# Side-chain substitutions in a nanobody against a DUF1801 domain-containing protein

The target was a DUF1801 domain-containing protein from Rhodospirillales.

Target sequence: MNKAVILLSRKTLYDDGSIVQVRVWSVAAPVPPSEHGYKYSLFYGRAGERMVGYDNEKGKGDHKHIRGREVPIRFETIEQLIDQFFADVAAVREGRL

Starting nanobody sequence: DVQLVESGGGLVQAGGSLRLSCAASGFTFRYYTMYWGRQAPGKGREWVSGINGPDGSTAYASSVKGRFTISRDNAKNTLYLQMNNLKPEDTALYYCARSWQFDLSPGSSLFLHWGQGTQVTVSS

Structure prediction before any mutation:
């Protein structure tokens, strides 16, 4: 059984009713087809509406969702992935995405 | 690249005040929890205070509660520490840090980034 150790788990409510929910685990074996040692689920949106999502779950590899579009992404480090997620959240909130 | 640059340290007499600044770049500042920490000579690093990015909530070590105030200006990507009623035991190198954990203290944080620090010296 592949044991996962939680590294980051947080949910934050914004004053306009939107939320950020971030979860990152360290895993003993990579989550296929990813080759790195992390599992993650990063979400920004509202109930019933994902505006930004990053995950590597369900066999799809490293990818993101922007307003319903699904786009593969290249994993470099977990730090860079989290930074890019928050950059996309900022862009959506500011109307640039 | 993530950069954190502290300033505002100096020599001050006991009972005095100082305001520290931490200029941040290379990341989306407003979404991260930021910390102040300190390291006194011959001692390990000590967490001093934290401030959450999205909701602005704060926490303090018991040794500084009521005397120090953490704040941030997200438009300027700057973190602050107002230090009042300073004591000789507050003498330390003060540094800021970025955390990916939204917790206000770094109990299990694995991805801290640190500045190089600014020296505060409190004379009696």
């Amino acid at each position: 059984m592949n044991k996962a150790v939680i590294l980051l788990s947080r949910k934050t409510l914004y004053d306009d009713g939107s939320i950020v929910q971030v979860r990152v685990w360290s895993v003993a074996a990579p989550v296929p087809p990813s080759e790195h040692g992390y599992k993650y689920s990063l979400f920004y949106g509202r109930a019933g509406e994902r505006m930004v999502g990053y995950d590597n779950e369900k066999g799809k590899g490293d990818h993101k969702h922007i307003r319903g579009r699904e786009v593969p992404i290249r994993f470099e480090t977990i730090e860079q992935l989290i930074d890019q997620f928050f950059a996309d959240v900022a862009a959506v909130r500011e109307g640039r995405l | 690249d993530v950069q954190l640059v502290e300033s505002g340290g100096g020599l001050v007499q006991a009972g005095g005040s100082l305001r520290l600044s931490c200029a941040a770049s290379g990341f989306t500042f407003r979404y991260y929890t930021m910390y102040w920490g300190r390291q006194a000579p011959g001692k390990g690093r000590e967490w001093v205070s934290g401030i959450n990015g999205p909701d602005g909530s704060t926490a303090y070590a018991s040794s500084v509660k009521g005397r120090f105030t953490i704040s941030r200006d997200n438009a300027k990507n700057t973190l602050y520490l107002q230090m009042n009623n300073l004591k000789p035991e507050d003498t330390a190198l003060y540094y800021c840090a970025r955390s990916w954990q939204f917790d206000l203290s770094p109990g299990s944080s694995l991805f801290l980034h640190w500045g190089q620090g600014t020296q505060v010296t409190v004379s009696s």

None of these binders was made or assayed, and all structures and outcomes are computed predictions.

## 1. W100->V

The predicted interface for W100->V, in binder CDR3 (numbered sequentially along the chain), was better than that of the starting design. Tryptophan had packed against target helix residues E79 and I82. Valine kept only I82, while binder F111 gained contact with target L8, suggesting that a compact hydrophobic side chain let the loop settle more closely. This candidate became the running best.

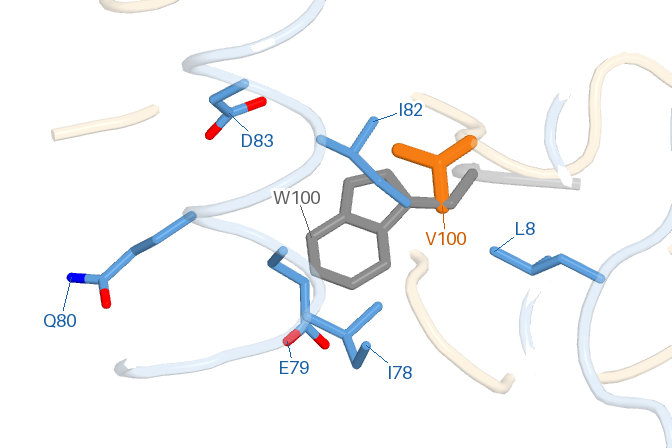
W100->V beside target L8, I78, E79, I82 and D83, with the old side chain gray, the new one orange and target residues blue. The close-ups each come from a single predicted structure, whose polar contacts are dashed; the text counts only contacts that most of the models share.

## 2. Y31->D/F111->L

Engineered into the running best, Y31->D/F111->L was predicted to loosen binding greatly. In CDR1, binder Y31 had lain against target Y14, F86, V89 and A90 and hydrogen-bonded to R93. In CDR3, F111 had covered target L7, L8, I78 and E79. The candidate could not be placed reliably and was discarded, with the cost of each lost aromatic ring unresolved.

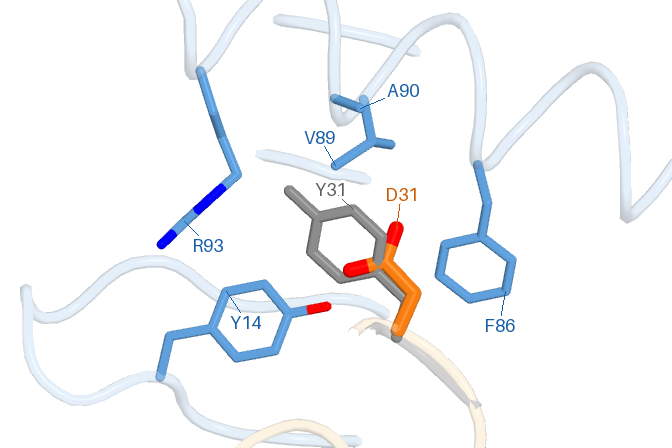
Y31->D, laid onto the earlier pose, with target Y14, F86, V89, A90 and R93.

## 3. Y31->H

Variant Y31->H behaved in the model as a severely compromised binder and was rejected. No dependable binding geometry emerged, even with binder F111 intact. Histidine is smaller and more polar than tyrosine, and probably could not cover the hydrophobic surface of target F86, V89 and A90.

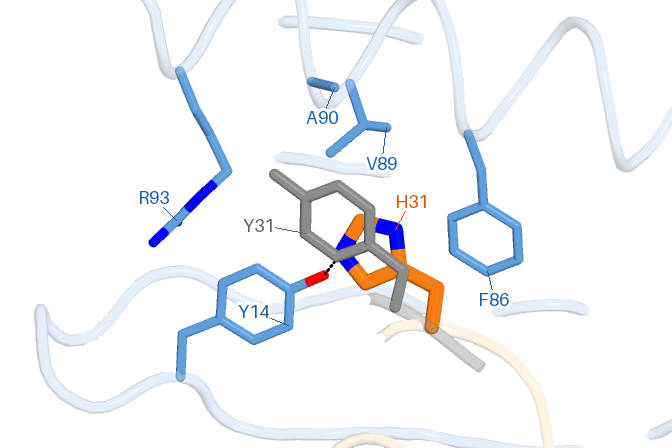
Y31->H with target Y14, F86, V89, A90 and R93.

## 4. T28->P

In predicted binding, T28->P left the binder on par with the running best. This CDR1 threonine had only grazed target F86, A87 and A90, whereas proline rested against F86 and A87. The closer contact with the helix brought no evident benefit, and threonine was retained.

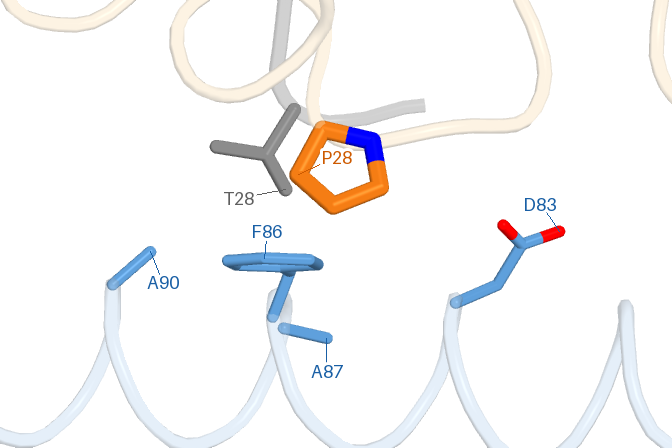
T28->P with target D83, F86, A87 and A90.

## 5. Q101->W

The computed interface for Q101->W was worse than that of the running best. Binder Q101, in CDR3, had leaned on target strand residue L8, and its replacement left the binding mode uncertain. Although tryptophan can pair well with leucine, its ring may have been too bulky here. Glutamine stayed.

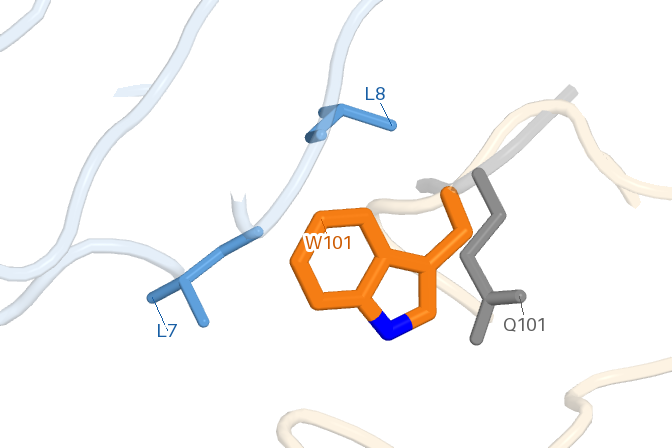
Q101->W with target L7 and L8.

## 6. D103->W

Introduced into the running best, D103->W sharply weakened predicted binding and was dropped. The CDR3 aspartate had formed a salt bridge with target R10, and the candidate had no reliable placement. Loss of the countercharge, added bulk or both could have been responsible.

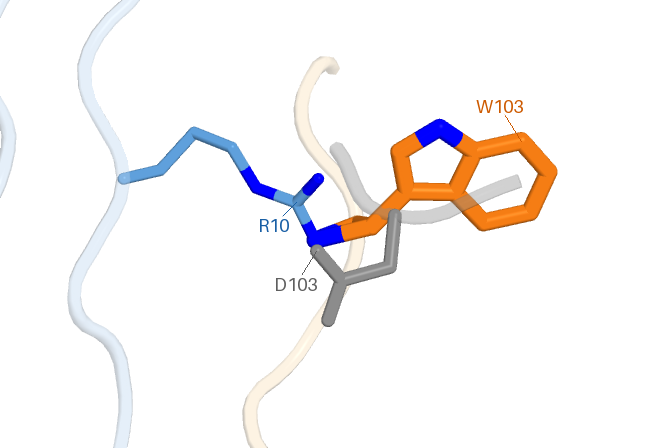
D103->W with target R10.

## 7. P54->D

Variant P54->D was modelled as a greatly improved binder. In CDR2, proline had simply packed against target strand residues T12 and Y14. Aspartate kept that packing, hydrogen-bonded to both and formed a salt bridge with target R10, which also gained a backbone hydrogen bond with binder Y31. Binder D103 gave up its own bridge to that arginine, and binder F102 lost target V22. A carboxylate serving this whole polar cluster apparently outweighed those losses, and the mutation joined W100->V in the running best.

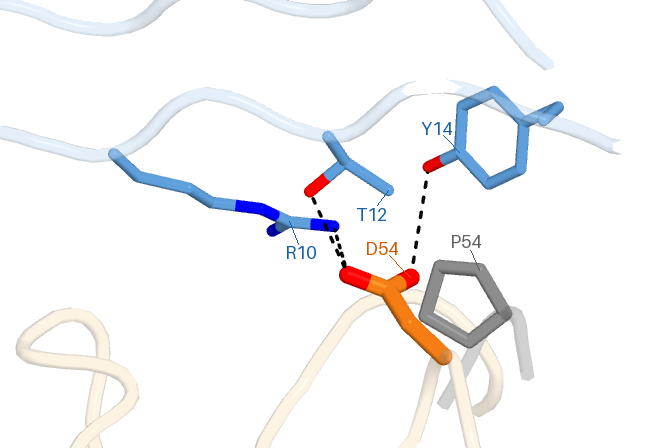
P54->D with target R10, T12 and Y14.

## 8. G53->P/F102->L

In expected binding, G53->P/F102->L made the binder far superior to the running best. In CDR2, glycine had lacked a stable contact, and proline just brushed target R10. In CDR3, leucine kept phenylalanine's contact with target R10 but not F86. Binder V100 gained a backbone hydrogen bond to target R10, and binder Y31 and L110 reached target V89 and L7, respectively, although binder Y32 lost target I82.

Proline may have stiffened its loop, and leucine may have eased crowding, but their contributions were not separated. Both were carried forward.

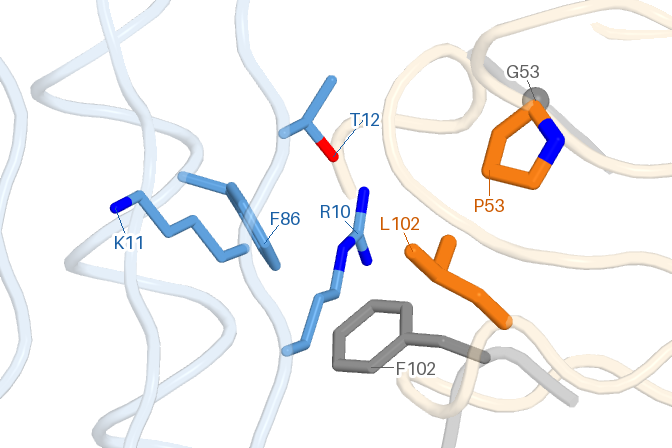
G53->P/F102->L with target R10, K11, T12 and F86.

## 9. D54->Y

The predicted interface for D54->Y was far worse than that of the running best. Tyrosine lay along target T12, L13 and Y14 and hydrogen-bonded to the L13 backbone, but gave up aspartate's polar bonds to R10, T12 and Y14. Binder Y31 also lost target V89 and R93. Broader packing seemed a poor substitute for the carboxylate, which was retained.

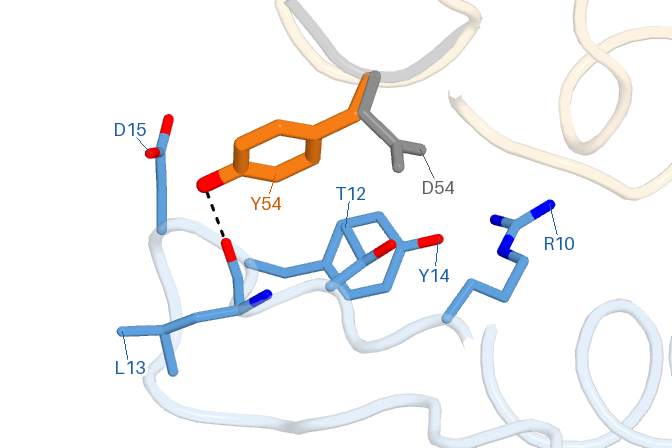
D54->Y with target R10, T12, L13, Y14 and D15.

## 10. Y31->E

Placed in the running best, Y31->E loosened modelled binding and was not kept. Glutamate formed a salt bridge with target R10 and a hydrogen bond with Y14, and still touched F86, but lost V89, A90 and R93. Meanwhile, binder D54 lost its bonds to target R10 and T12. The new acid probably competed for the arginine while covering less of the helix.

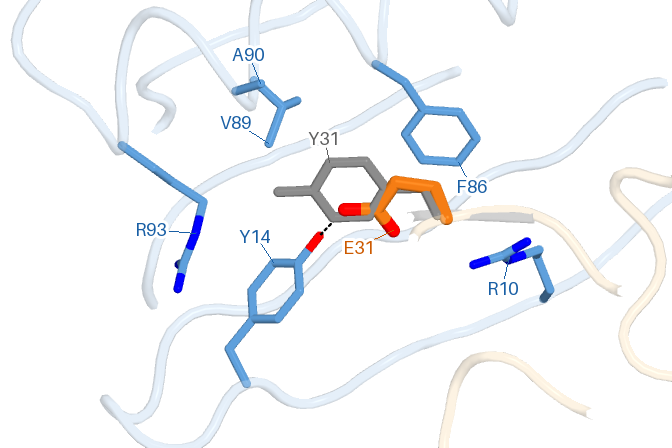
Y31->E with target R10, Y14, F86, V89, A90 and R93.

## 11. D54->P

Variant D54->P behaved as a much poorer binder in the prediction and was rejected. The restored proline packed against target T12 and Y14 without the hydrogen bonds or the R10 salt bridge, and binder F111 lost target I82. This reversion indicated that aspartate still mattered after binder positions 53 and 102 had changed.

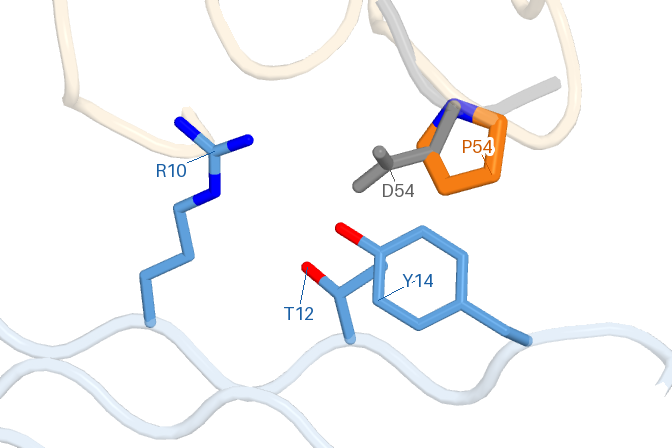
D54->P with target R10, T12 and Y14.

## 12. F27->L/R30->F

In computed binding, F27->L/R30->F made the binder far inferior to the running best. These CDR1 residues had only skimmed target D83 and Y14, respectively. Leucine made no lasting contact, phenylalanine met target T12, and the binder shifted. Despite some new packing elsewhere, binder Y31 lost target V89 and R93, and binder Y32 lost target F86. Either mutation might have displaced the loop, and neither was kept.

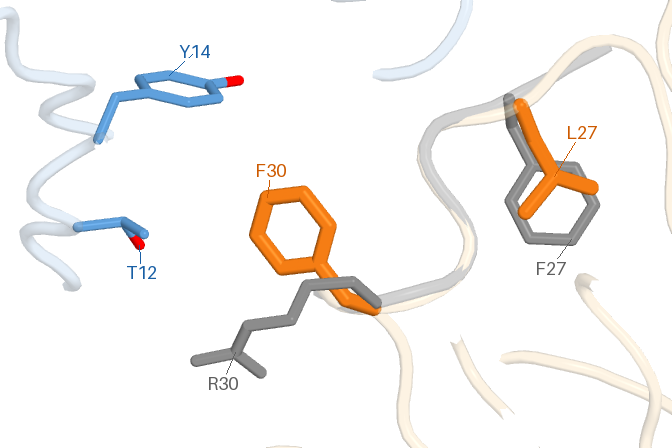
F27->L/R30->F with target T12 and Y14, the old binder laid onto the new pose.

## 13. L102->W

The modelled interface for L102->W was much worse than that of the running best. Both side chains packed against target R10, but with tryptophan, binder V100 lost its backbone hydrogen bond to that residue, and binder L110 and F111 lost target L7 and I82, respectively. New packing by binder Y32 and D54 did not compensate. The large ring plausibly unseated CDR3, and leucine stayed.

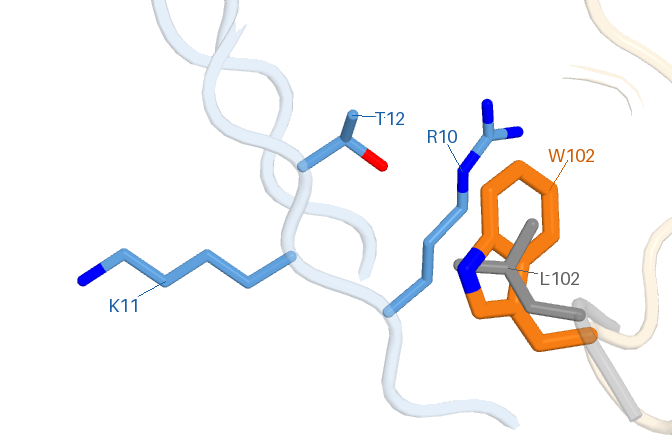
L102->W with target R10, K11 and T12.

## 14. T28->L/V100->D

Built into the running best, T28->L/V100->D was predicted to weaken binding and was discarded. The binder adopted a different orientation, in which residue 28 left target F86 for L7, L8 and V24 and paired its backbone with that of L7. Binder V100 had engaged target L8, R10 and I82, whereas aspartate found no consistent partner. A charge probably suited that largely hydrophobic site poorly, although neither mutation was examined alone.

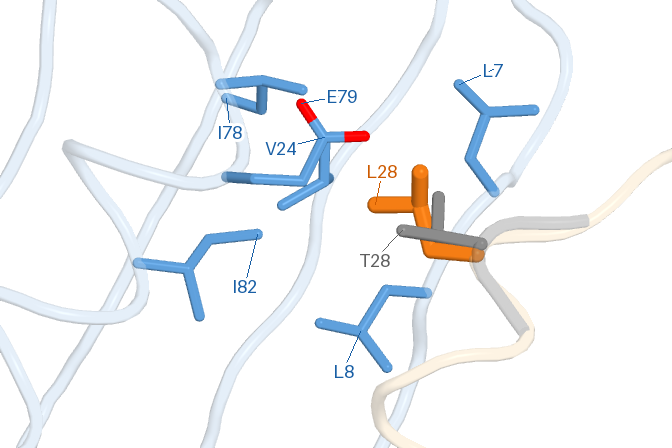
T28->L with target L7, L8, V24, I78, E79 and I82, the old binder laid onto the new pose.

## 15. P53->V/D54->S

Variant P53->V/D54->S was modelled as a heavily compromised binder and was set aside. Valine, like proline, scarcely reached target R10, while serine kept none of aspartate's contacts with target R10, T12 and Y14. Binder Y31 also lost target V89 and R93. The result agreed with the other replacements of binder D54, but removing the proline may have contributed.

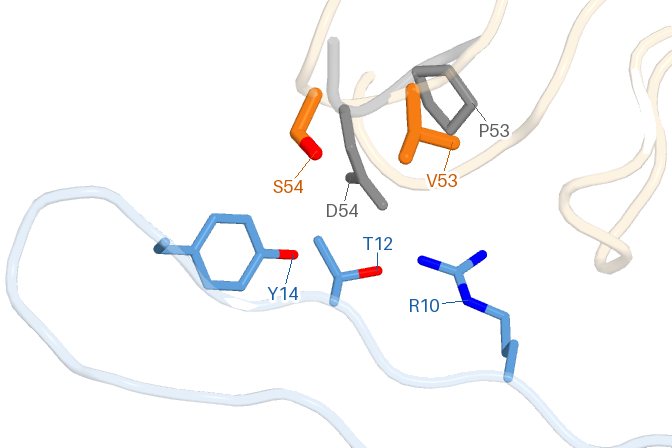
P53->V/D54->S with target R10, T12 and Y14.

## 16. Y32->V/V100->D

In predicted binding, Y32->V/V100->D left the binder far below the running best. Binder Y32, in CDR1, had hydrogen-bonded to target D83 and packed against F86, while binder V100 had sat against target L8 and I82. No trustworthy complex emerged, and the pair was rejected. Both the missing tyrosine and the acid beside nonpolar residues were plausible causes.

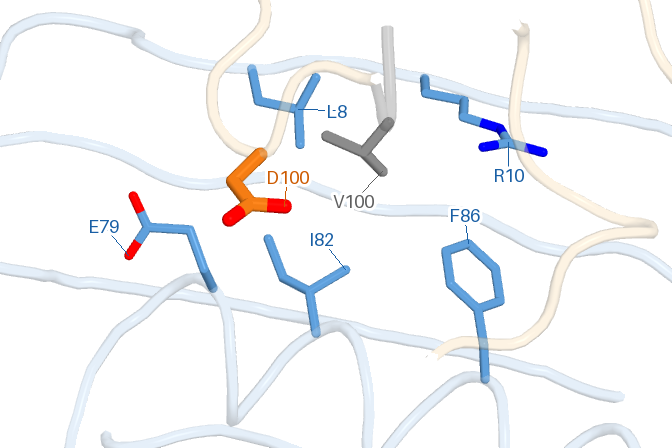
V100->D, laid onto the earlier pose, with target L8, R10, E79, I82 and F86.

## 17. V100->L

The computed interface for V100->L was about equal to that of the running best. Leucine preserved valine's contacts with target L8, R10 and I82 and also reached F86. However, binder Y31 lost target V89 and R93, and binder D54 lost its salt bridge. The gains and losses may have cancelled, and valine was retained.

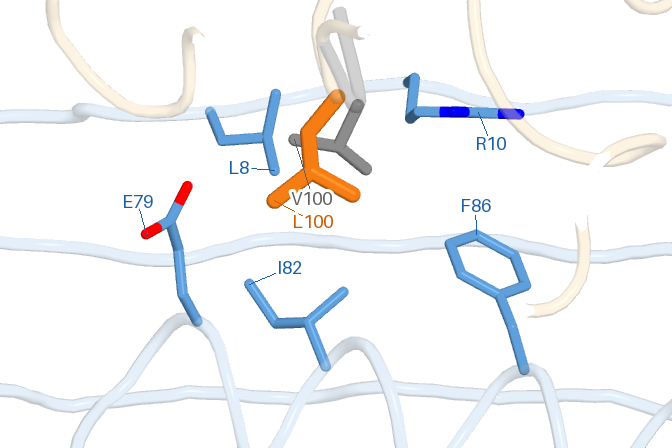
V100->L with target L8, R10, E79, I82 and F86.

## 18. R30->W

Engineered into the running best, R30->W greatly loosened predicted binding and was dropped. Arginine had made only glancing contact with target Y14, whereas tryptophan pressed against T12, Y14 and F86. Binder Y31 gained packing with target R10 but lost V89 and R93, and binder Y32 lost target F86. As in the candidate containing R30->F, an aromatic ring here appeared to draw the neighbouring tyrosines out of position.

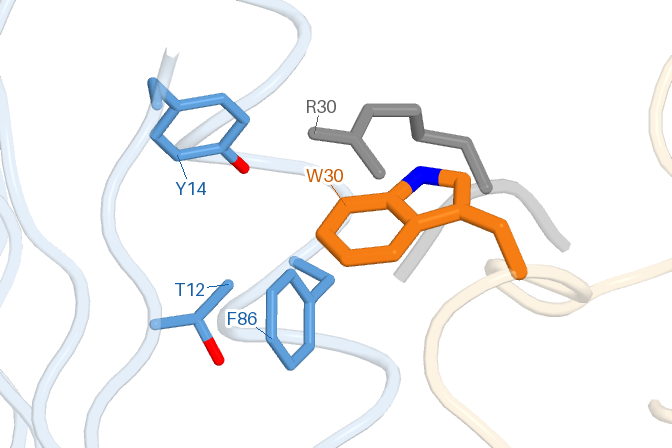
R30->W with target T12, Y14 and F86.

## 19. R30->G

Variant R30->G behaved in the model as roughly equivalent to the running best and was not adopted. Glycine made no persistent contact, suggesting that arginine's light touch on target Y14 was dispensable. Binder Y31 lost its hydrogen bond to target R93, and binder D54 its salt bridge to target R10. The contacts did not explain why these losses cost so little.

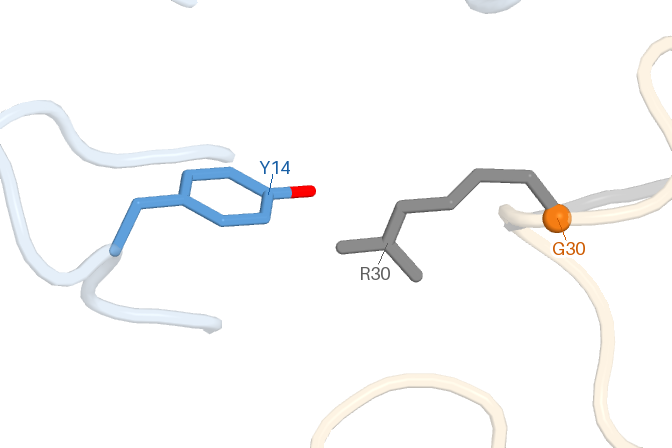
R30->G with target Y14.

## The best design and the preferences of the target

Candidate 8 was the best overall. It carried G53->P/P54->D/W100->V/F102->L, had a confidently modelled interface and was predicted to bind far better than the starting design.

Final sequence: DVQLVESGGGLVQAGGSLRLSCAASGFTFRYYTMYWGRQAPGKGREWVSGINPDDGSTAYASSVKGRFTISRDNAKNTLYLQMNNLKPEDTALYYCARSVQLDLSPGSSLFLHWGQGTQVTVSS

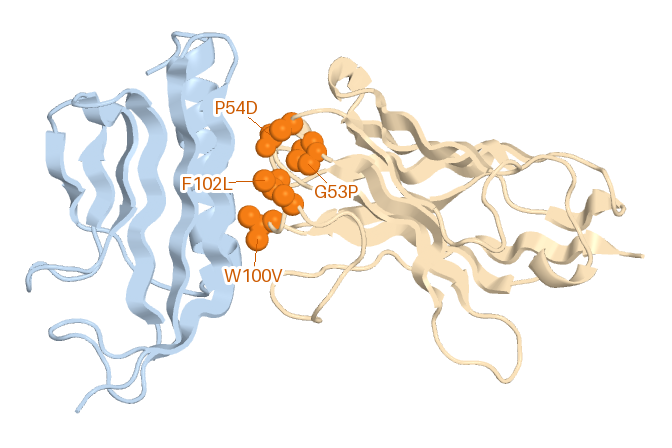
The final complex, with the target pale blue, the binder pale orange and side chains that differ from the start as orange spheres.

On the target's strand, the predictions favored aspartate at binder position 54, facing target R10, T12 and Y14. Its value probably extended beyond charge pairing, since the salt bridge could lapse at little cost while the hydrogen bonds remained. On the helical surface around target F86, they favored tyrosine at binder position 31 and, less certainly, at 32, which joined binder R98 in engaging target D83.

In CDR3, the predictions favored an aliphatic residue, valine or leucine, at position 100 against target L8 and I82, with binder Q101, L110 and F111 covering the patch around target L7 and L8. Proline at binder position 53 and leucine at 102 were favored as a pair.

The predictions disfavored tryptophan at binder positions 30 and 100 to 103, histidine or an acid at 31, and both combinations containing aspartate at 100. Added bulk often made new contacts while disturbing existing ones, so the preferred side chains were those that matched the local chemistry and left their neighbours seated.